Q: The target is dUTP diphosphatase from Gammaproteobacteria.

Target sequence: MSAIQFKRLTKNATIPTRATDGSGGFDLYCTERVDLPPGQRMLLPTGIAMALPHGTCAMVWPRSGLAANRGIDRLAGFIDADYRGELHVSLINHGLDVVEFRPGDRIAQLVVTYCLTDSVEVDELDDTERGAGGFGSSGR

Starting minibinder: MTVTVEAEGRRFEIEFYPLIFDGPDDEEVRIRAPWRARDVETGEEVKVDVDAEFERDDRGRYWPYEVDAESWRRIR

Structure prediction before any mutation:
């Protein structure tokens, strides 16, 4: 499968959208009205499940406005391609005030990317100028 | 949920929304934080320093069941 598939789990869910054709991420929307007190970590529902193409994974990223203006950041957010449960967004409030989220608020963005899953053990790695890069190792 | 509290001789209404925690399966959580509130007598919007206990419902949402106010201040 070559496209990201989104399924609405509740009627009030908003399908993730890209803001522009050049956007790398999809906006995730909240489905409930929730208070997020200072210093607390909350788990916000999106009402969305998804299927990712094989060989991809997804990451939840903070929205810059929430981070810069309110001190809201995300926690965790790596999503494997075979996860079929509801997407949740974990947010922490580093600010001083209670922050309210409402249904339809954009709470994060979702970035889908290719990921390498094959690995091998080797006895040696090829040399590079940087090498292991410690004090005195390269003279630069 | 609307709760009326009293601090420093004045009464305030606070509109609470649920909390949704990621993690502990505790039945109750205590939160101390400033919430927006409205003075019942004057209608003035203020911040109230709340000390409240929240209880988990059947859906895992936390609602206040015991709310105290420690102080209040004007919003600038």
């Amino acid at each position: 499968m070559s496209a990201i598939q989104f399924k609405r789990l509740t009627k009030n869910a908003t399908i993730p959208t890209r803001a522009t054709d050049g956007s790398g991420g999809f906006d995730l929307y909240c489905t409930e009205r929730v208070d997020l007190p200072p210093g607390q970590r909350m788990l916000l529902p999106t009402g969305i499940a998804m299927a990712l193409p094989h060989g991809t994974c997804a990451m939840v990223w903070p929205r810059s406005g929430l981070a810069a203006n309110r001190g809201i950041d995300r926690l965790a957010g790596f999503i494997d391609a075979d996860y079929r449960g509801e997407l949740h967004v974990s947010l922490i409030n580093h600010g001083l005030d209670v922050v309210e989220f409402r249904p339809g608020d954009r709470i994060a963005q979702l970035v889908v990317t290719y990921c390498l899953t094959d690995s091998v053990e080797v006895d040696e790695l090829d040399d590079t100028e940087r090498g292991a890069g410690g004090f005195g190792s390269s003279g630069r | 949920m609307t709760v009326t509290v009293e601090a420093e001789g004045r009464r305030f209404e606070i509109e609470f929304y649920p909390l949704i925690f990621d993690g502990p399966d505790d039945e109750e959580v205590r939160i101390r934080a400033p919430w927006r509130a409205r003075d019942v007598e004057t209608g003035e919007e203020v911040k109230v320093d709340v000390d409240a206990e929240f209880e988990r419902d059947d859906r895992g949402r936390y609602w206040p069941y015991e709310v105290d106010a420690e102080s209040w201040r004007r919003i600038r």

A: All structures and binding effects discussed here are computed, and none has been measured.

Q: Is the design with Y to L at position 17 and F to Y at position 21 a weaker or stronger partner for the target?

A: Apparently neither, by prediction, so the start remains the current lead. The binder's L17 rests against target R33, V34, D35 and E100 as Y17 did, but lacks its hydrogen bond to R33. Binder Y21 only grazes target Q40 and R41, whereas F21 lay against Q40 and M42. A new salt bridge from binder E15 to target R33 may offset these and other losses.

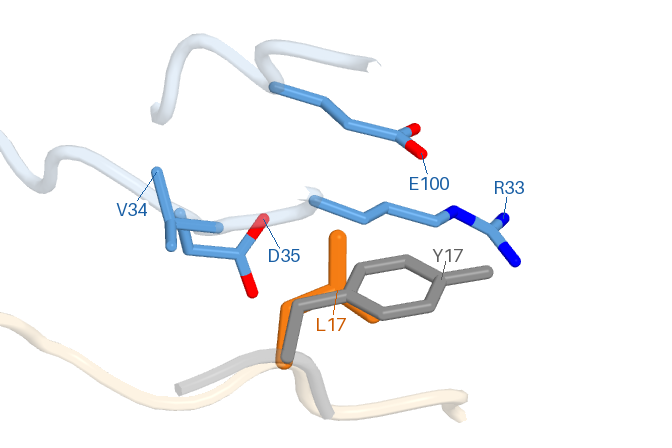
Y to L at position 17 beside target R33, V34, D35 and E100, with the old side chain gray, the new one orange and the target's residues blue. Throughout, dashed lines are the polar contacts of just the one model drawn; only those that persist from model to model count as bonds in the text.

Q: What would you expect L to R at position 19 to do to binding?

A: Weaken it, according to the prediction. The binder's loop residue L19 lies against target D35, P37 and M42, and with arginine the complex cannot be placed reliably. A long, charged side chain probably suits the nonpolar proline and methionine poorly, even with an aspartate nearby.

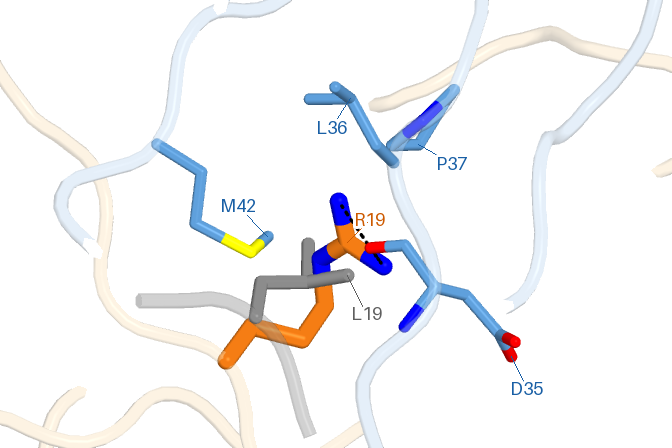
L to R at position 19, with target D35, L36, P37 and M42.

Q: Any binding benefit from F to V at position 16, L to K at position 19 and A to V at position 33?

A: None; the set is a predicted liability. In the lead, binder F16 skims target D35, A33 meets P38, and L19 covers P37 and M42. The new arrangement is uncertain. Lysine may share arginine's problem, but the three swaps cannot be separated.

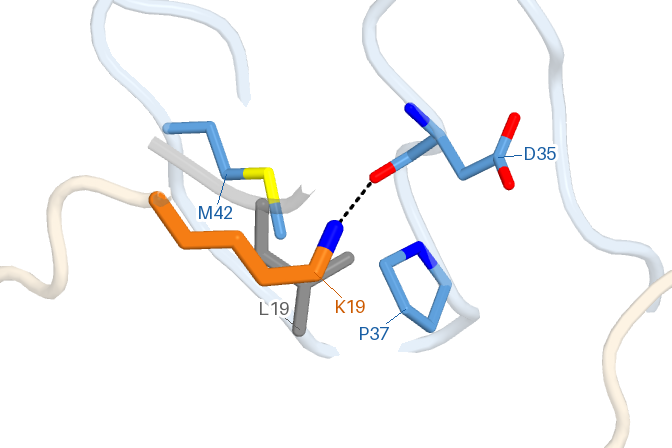
L to K at position 19, with target D35, P37 and M42.

Q: Is the design with V to L at position 29 worse at binding than the current lead?

A: No, it is predicted to be about equivalent, and the lead stays. Neither side chain at this binder strand position keeps a lasting contact with the target. Binder L19 slips off target M42 at no evident cost.

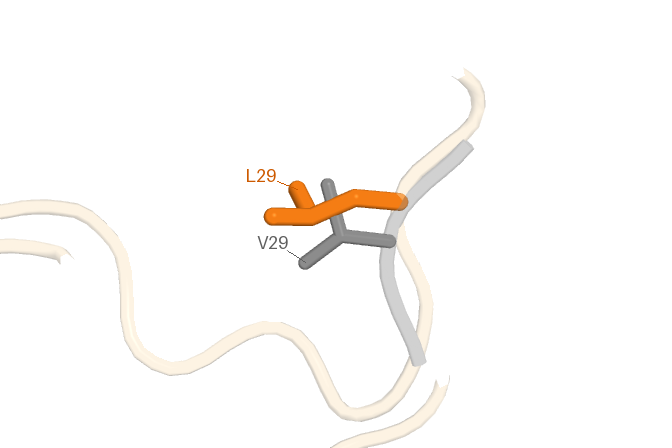
V to L at position 29, with no target residue near enough to draw.

Q: Would I regret ordering Y to N at position 17, D to S at position 22 and V to L at position 29?

A: No, predicted binding improves, and this becomes the current lead. Binder N17 gives up tyrosine's hydrogen bond to target R33 but forms side-chain bonds to D35 and E100, a natural role for an amide donor beside carboxylates. Binder S22 bonds backbone to backbone with target R41 and adds M42 to the L43 contact that D22 had, while binder L19 and F21 leave M42. L29 was neutral alone, so the gain probably comes from position 17, position 22 or both.

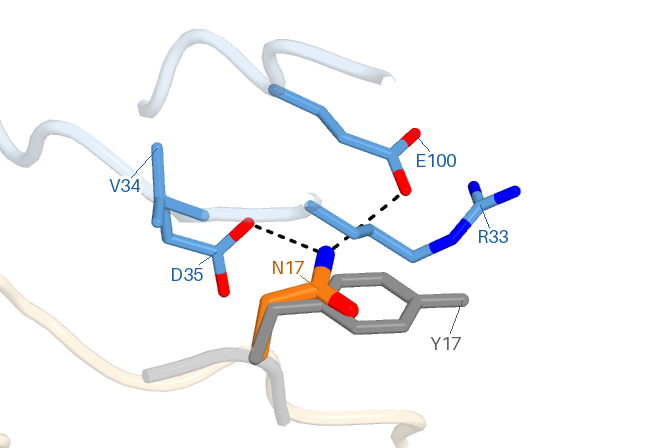
Y to N at position 17, with target R33, V34, D35 and E100.

Q: Does N to E at position 17 make a weaker or stronger partner?

A: Much weaker, the prediction suggests, with no dependable placement on the target. Binder N17 was hydrogen bonding to target D35 and E100. Glutamate cannot normally donate such bonds, and its negative charge probably repels both residues.

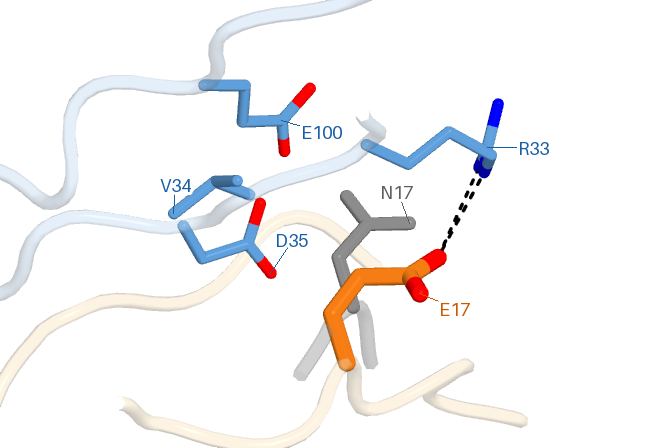
N to E at position 17, with target R33, V34, D35 and E100.

Q: What should N to Q at position 17 and P to Q at position 24 do to binding?

A: They are expected to weaken it greatly, and the binding geometry is left in doubt. Glutamine keeps the amide of binder N17, but its extra length may misalign it with target D35 and E100. Binder P24 hardly meets target R41, yet losing its rigidity could unsettle the loop. Either swap could be responsible.

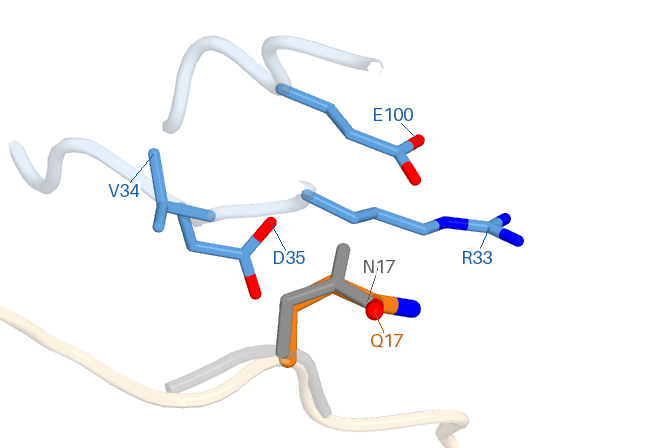
N to Q at position 17, with target R33, V34, D35 and E100.

Q: Is there any benefit from W to H at position 35?

A: None; it is predicted to harm binding. The binder's strand residue W35 hydrogen bonds to target D35 and spreads across P37 and V98. The histidine design yields no trustworthy complex. Histidine can also donate a hydrogen bond, so tryptophan's reach and broad nonpolar face are probably what is missing.

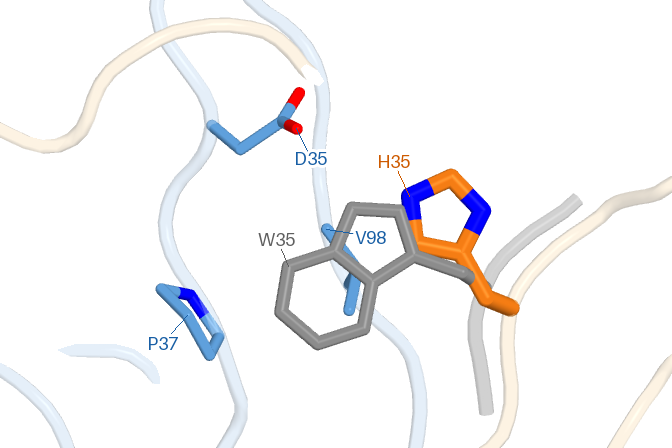
W to H at position 35, with target D35, P37 and V98.

Q: Does L to V at position 19 bind worse than the current lead?

A: No, it is computed to be about level, and is not carried forward. Binder V19 keeps leucine's contact with target P37 but no longer reaches D35. Nearby, binder I20 picks up target M42, while S22 loses M42 and its backbone bond to R41, and I31 leaves Q40. A smaller branched, nonpolar side chain seems acceptable here.

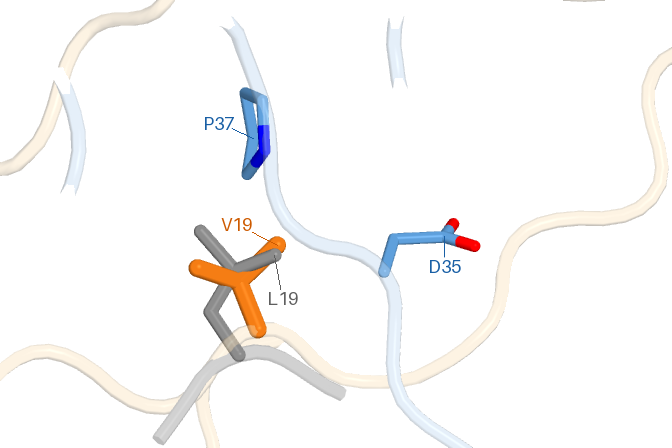
L to V at position 19, with target D35 and P37.

Q: Would I regret ordering E to V at position 15, P to G at position 34 and K to R at position 47?

A: Probably; predicted binding gets far worse, and the docking is unreliable. In the lead, binder E15 brushes target D35, P34 brushes L96, D97 and V98, and K47 forms a salt bridge with D97. Arginine keeps that positive charge, while glycine might loosen the strand carrying binder W35, but no single swap can be blamed.

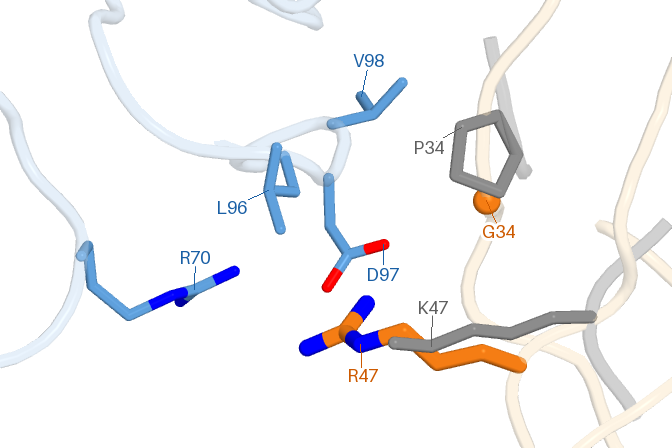
K to R at position 47 and P to G at position 34, with target R70, L96, D97 and V98.

Q: Is the design with F to H at position 16 and L to M at position 19 a weaker or stronger partner?

A: Far weaker in the model, which finds no convincing fit. Binder L19 sat against target D35 and P37, with F16 just skirting D35. Methionine is nonpolar too, so leucine's branched shape may matter, or the polar histidine may disturb the binder's strand.

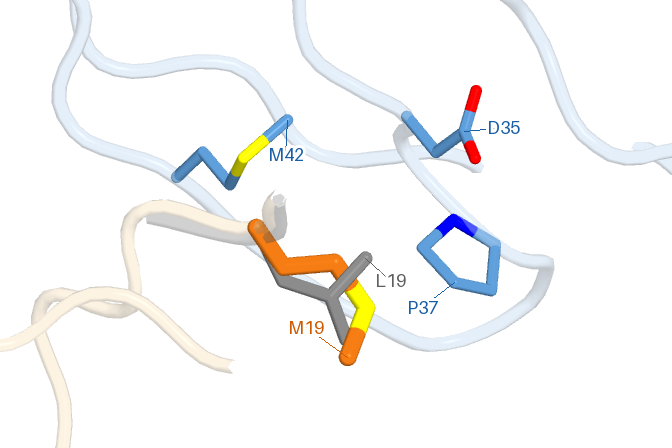
L to M at position 19, with target D35, P37 and M42.

Q: What do you expect from F to P at position 21?

A: Stronger predicted binding, which makes this the current lead. Binder F21 was only grazing target Q40 and R41, whereas P21 nestles against M42. Binder L19 regains M42 as S22 lets go of it. Proline may hold the loop in a useful shape while offering methionine a compact nonpolar surface.

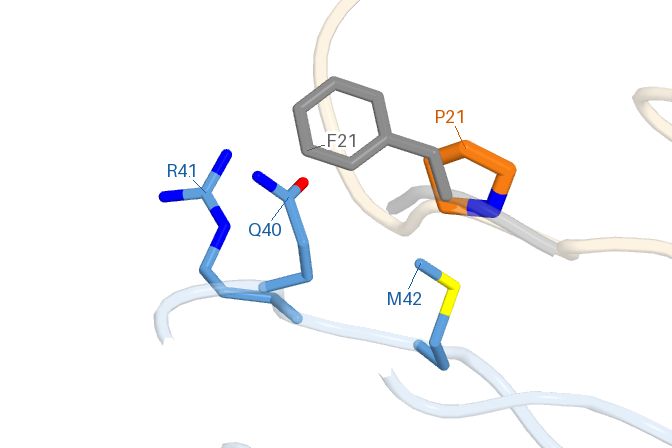
F to P at position 21, with target Q40, R41 and M42.

Q: Any gain from P to W at position 18?

A: No, it is a predicted setback. Binder W18 keeps proline's contact with target R33 and its backbone hydrogen bond to D35, and even adds a backbone bond to R33. These contacts don't explain the decline, though proline's stiffness may help organize the loop.

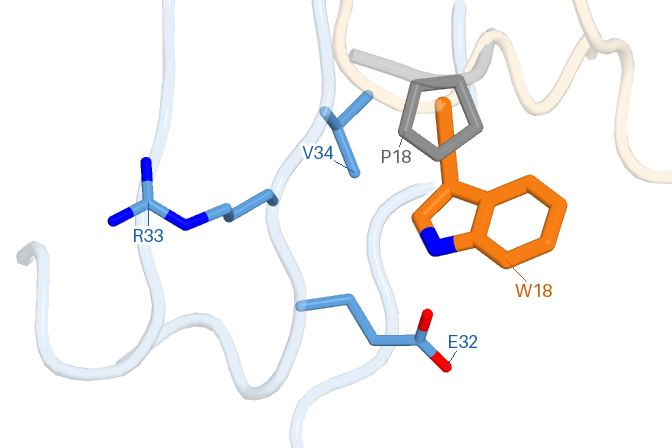
P to W at position 18, with target E32, R33 and V34.

Q: Is the design with L to H at position 19 and P to N at position 34 worse than the current lead?

A: Yes, it is predicted to be far worse. Binder H19 keeps leucine's contacts with target P37 and M42 and hydrogen bonds to Q40 and the D35 backbone. Binder N34 bonds to target D97 and the V98 backbone, which proline scarcely reached. However, binder W35 loses its hydrogen bond to target D35, I20 its backbone bond to L43, and P21 its contact with M42. The new polar contacts may come at the expense of better ones.

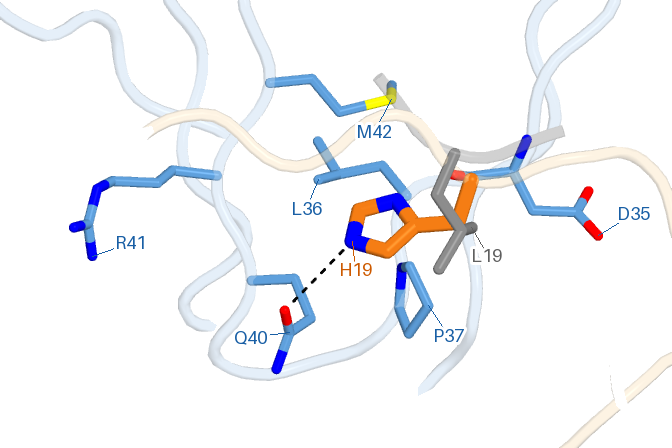
L to H at position 19, with target D35, L36, P37, Q40, R41 and M42.

Q: Would I regret ordering R to S at position 59 and R to Y at position 61?

A: No, binding is predicted to improve, and this takes over as the current lead. Both binder arginines formed salt bridges with target E32. Now Y61 hydrogen bonds to it, and S59 makes no lasting contact. Target M42 passes from binder L19 and P21 to I20 and S22, and I20 loses its backbone bond to target L43. Exposed salt bridges often contribute little, so tyrosine's less flexible donor may serve better, but neither swap is tested alone.

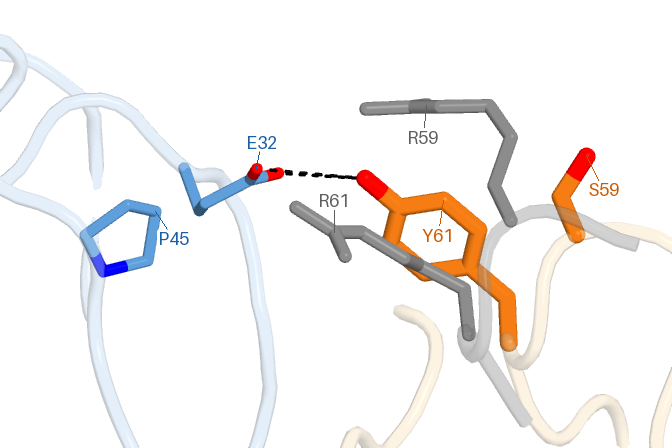
R to Y at position 61 and R to S at position 59, with target E32 and P45.

Q: Do L to A at position 19, G to R at position 23 and P to D at position 34 make a weaker or stronger partner?

A: Much weaker, as predicted, and the new contacts are uncertain. Alanine offers less surface to target D35 and P37 than binder L19 did. Arginine puts a positive charge where binder G23 skimmed target R41, and aspartate a negative one where P34 leaned on target D97. Any of these could contribute.

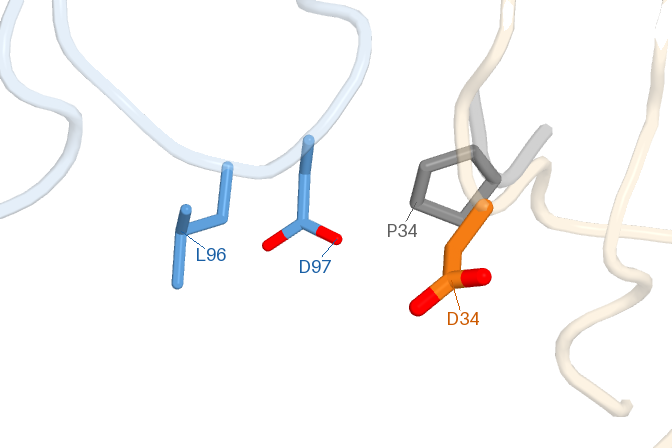
P to D at position 34, laid onto the earlier design's pose, with target L96 and D97.

Q: What would F to I at position 16 do to binding?

A: It is expected to weaken it. Both side chains only brush target D35, but binder W35 loses its contact with target P37. The phenylalanine may therefore act indirectly, by supporting the binder's interface residues.

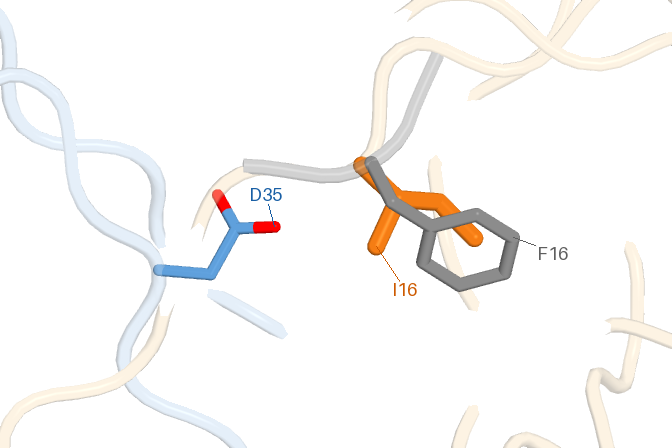
F to I at position 16, with target D35.

Q: Any binding benefit from I to M at position 31?

A: None; it is a large predicted liability. Binder M31 meets target P37 and Q40 just as I31 does, so the contacts don't account for the drop. Isoleucine's branched shape may steady the strand or fit more snugly.

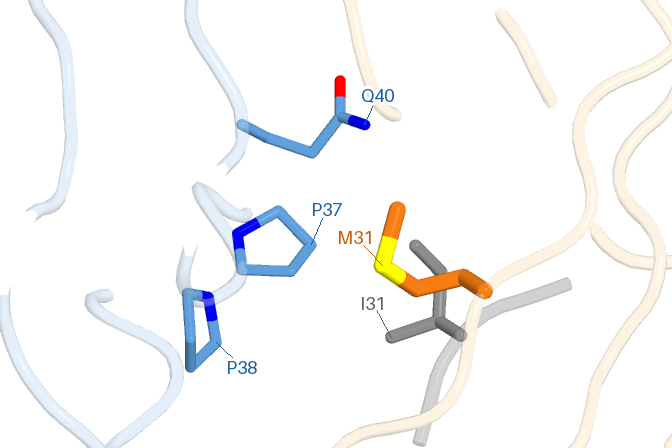
I to M at position 31, with target P37, P38 and Q40.

Q: Which design comes out best overall?

A: The one carrying N17, P21, S22, L29, S59 and Y61. It is predicted to bind far better than the start, with a confidently modelled interface.

Final sequence: MTVTVEAEGRRFEIEFNPLIPSGPDDEELRIRAPWRARDVETGEEVKVDVDAEFERDDSGYYWPYEVDAESWRRIR

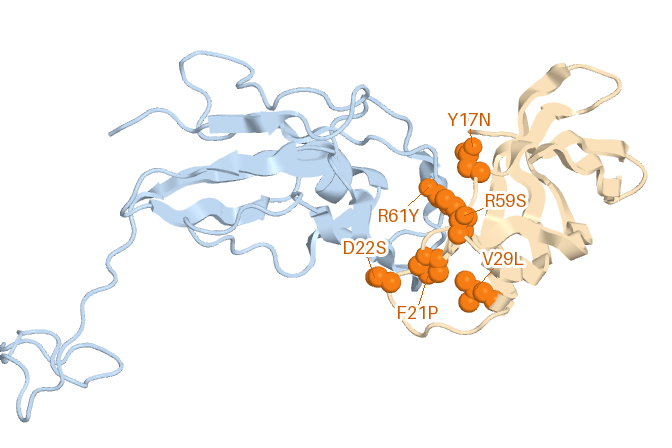
The whole final complex, with the target pale blue, the binder pale orange and the side chains that differ from the start as orange spheres.

Q: What does this target want from a binder?

A: The predictions favor a loop running along target R33 to M42, with backbone hydrogen bonds from binder P18 to D35 and from S22 to R41. They favor a short, neutral donor, asparagine, at binder position 17 facing target D35 and E100, proline at 18 and 21, and nonpolar I20 against V34 and M42.

Around target P37 they favor leucine or valine at binder position 19, isoleucine at 31 and tryptophan at 35, with F16 perhaps in support. At the edges, the best design keeps binder A33 against target P38, P34 and K47 against D97, and Y61 bonded to E32.

The predictions argue against glutamate at binder position 17, arginine at 19, shrinking W35 to histidine, and even the mild-looking swap to methionine at 31. They also warn against trusting added hydrogen bonds, since designs that gain them can still fare worse.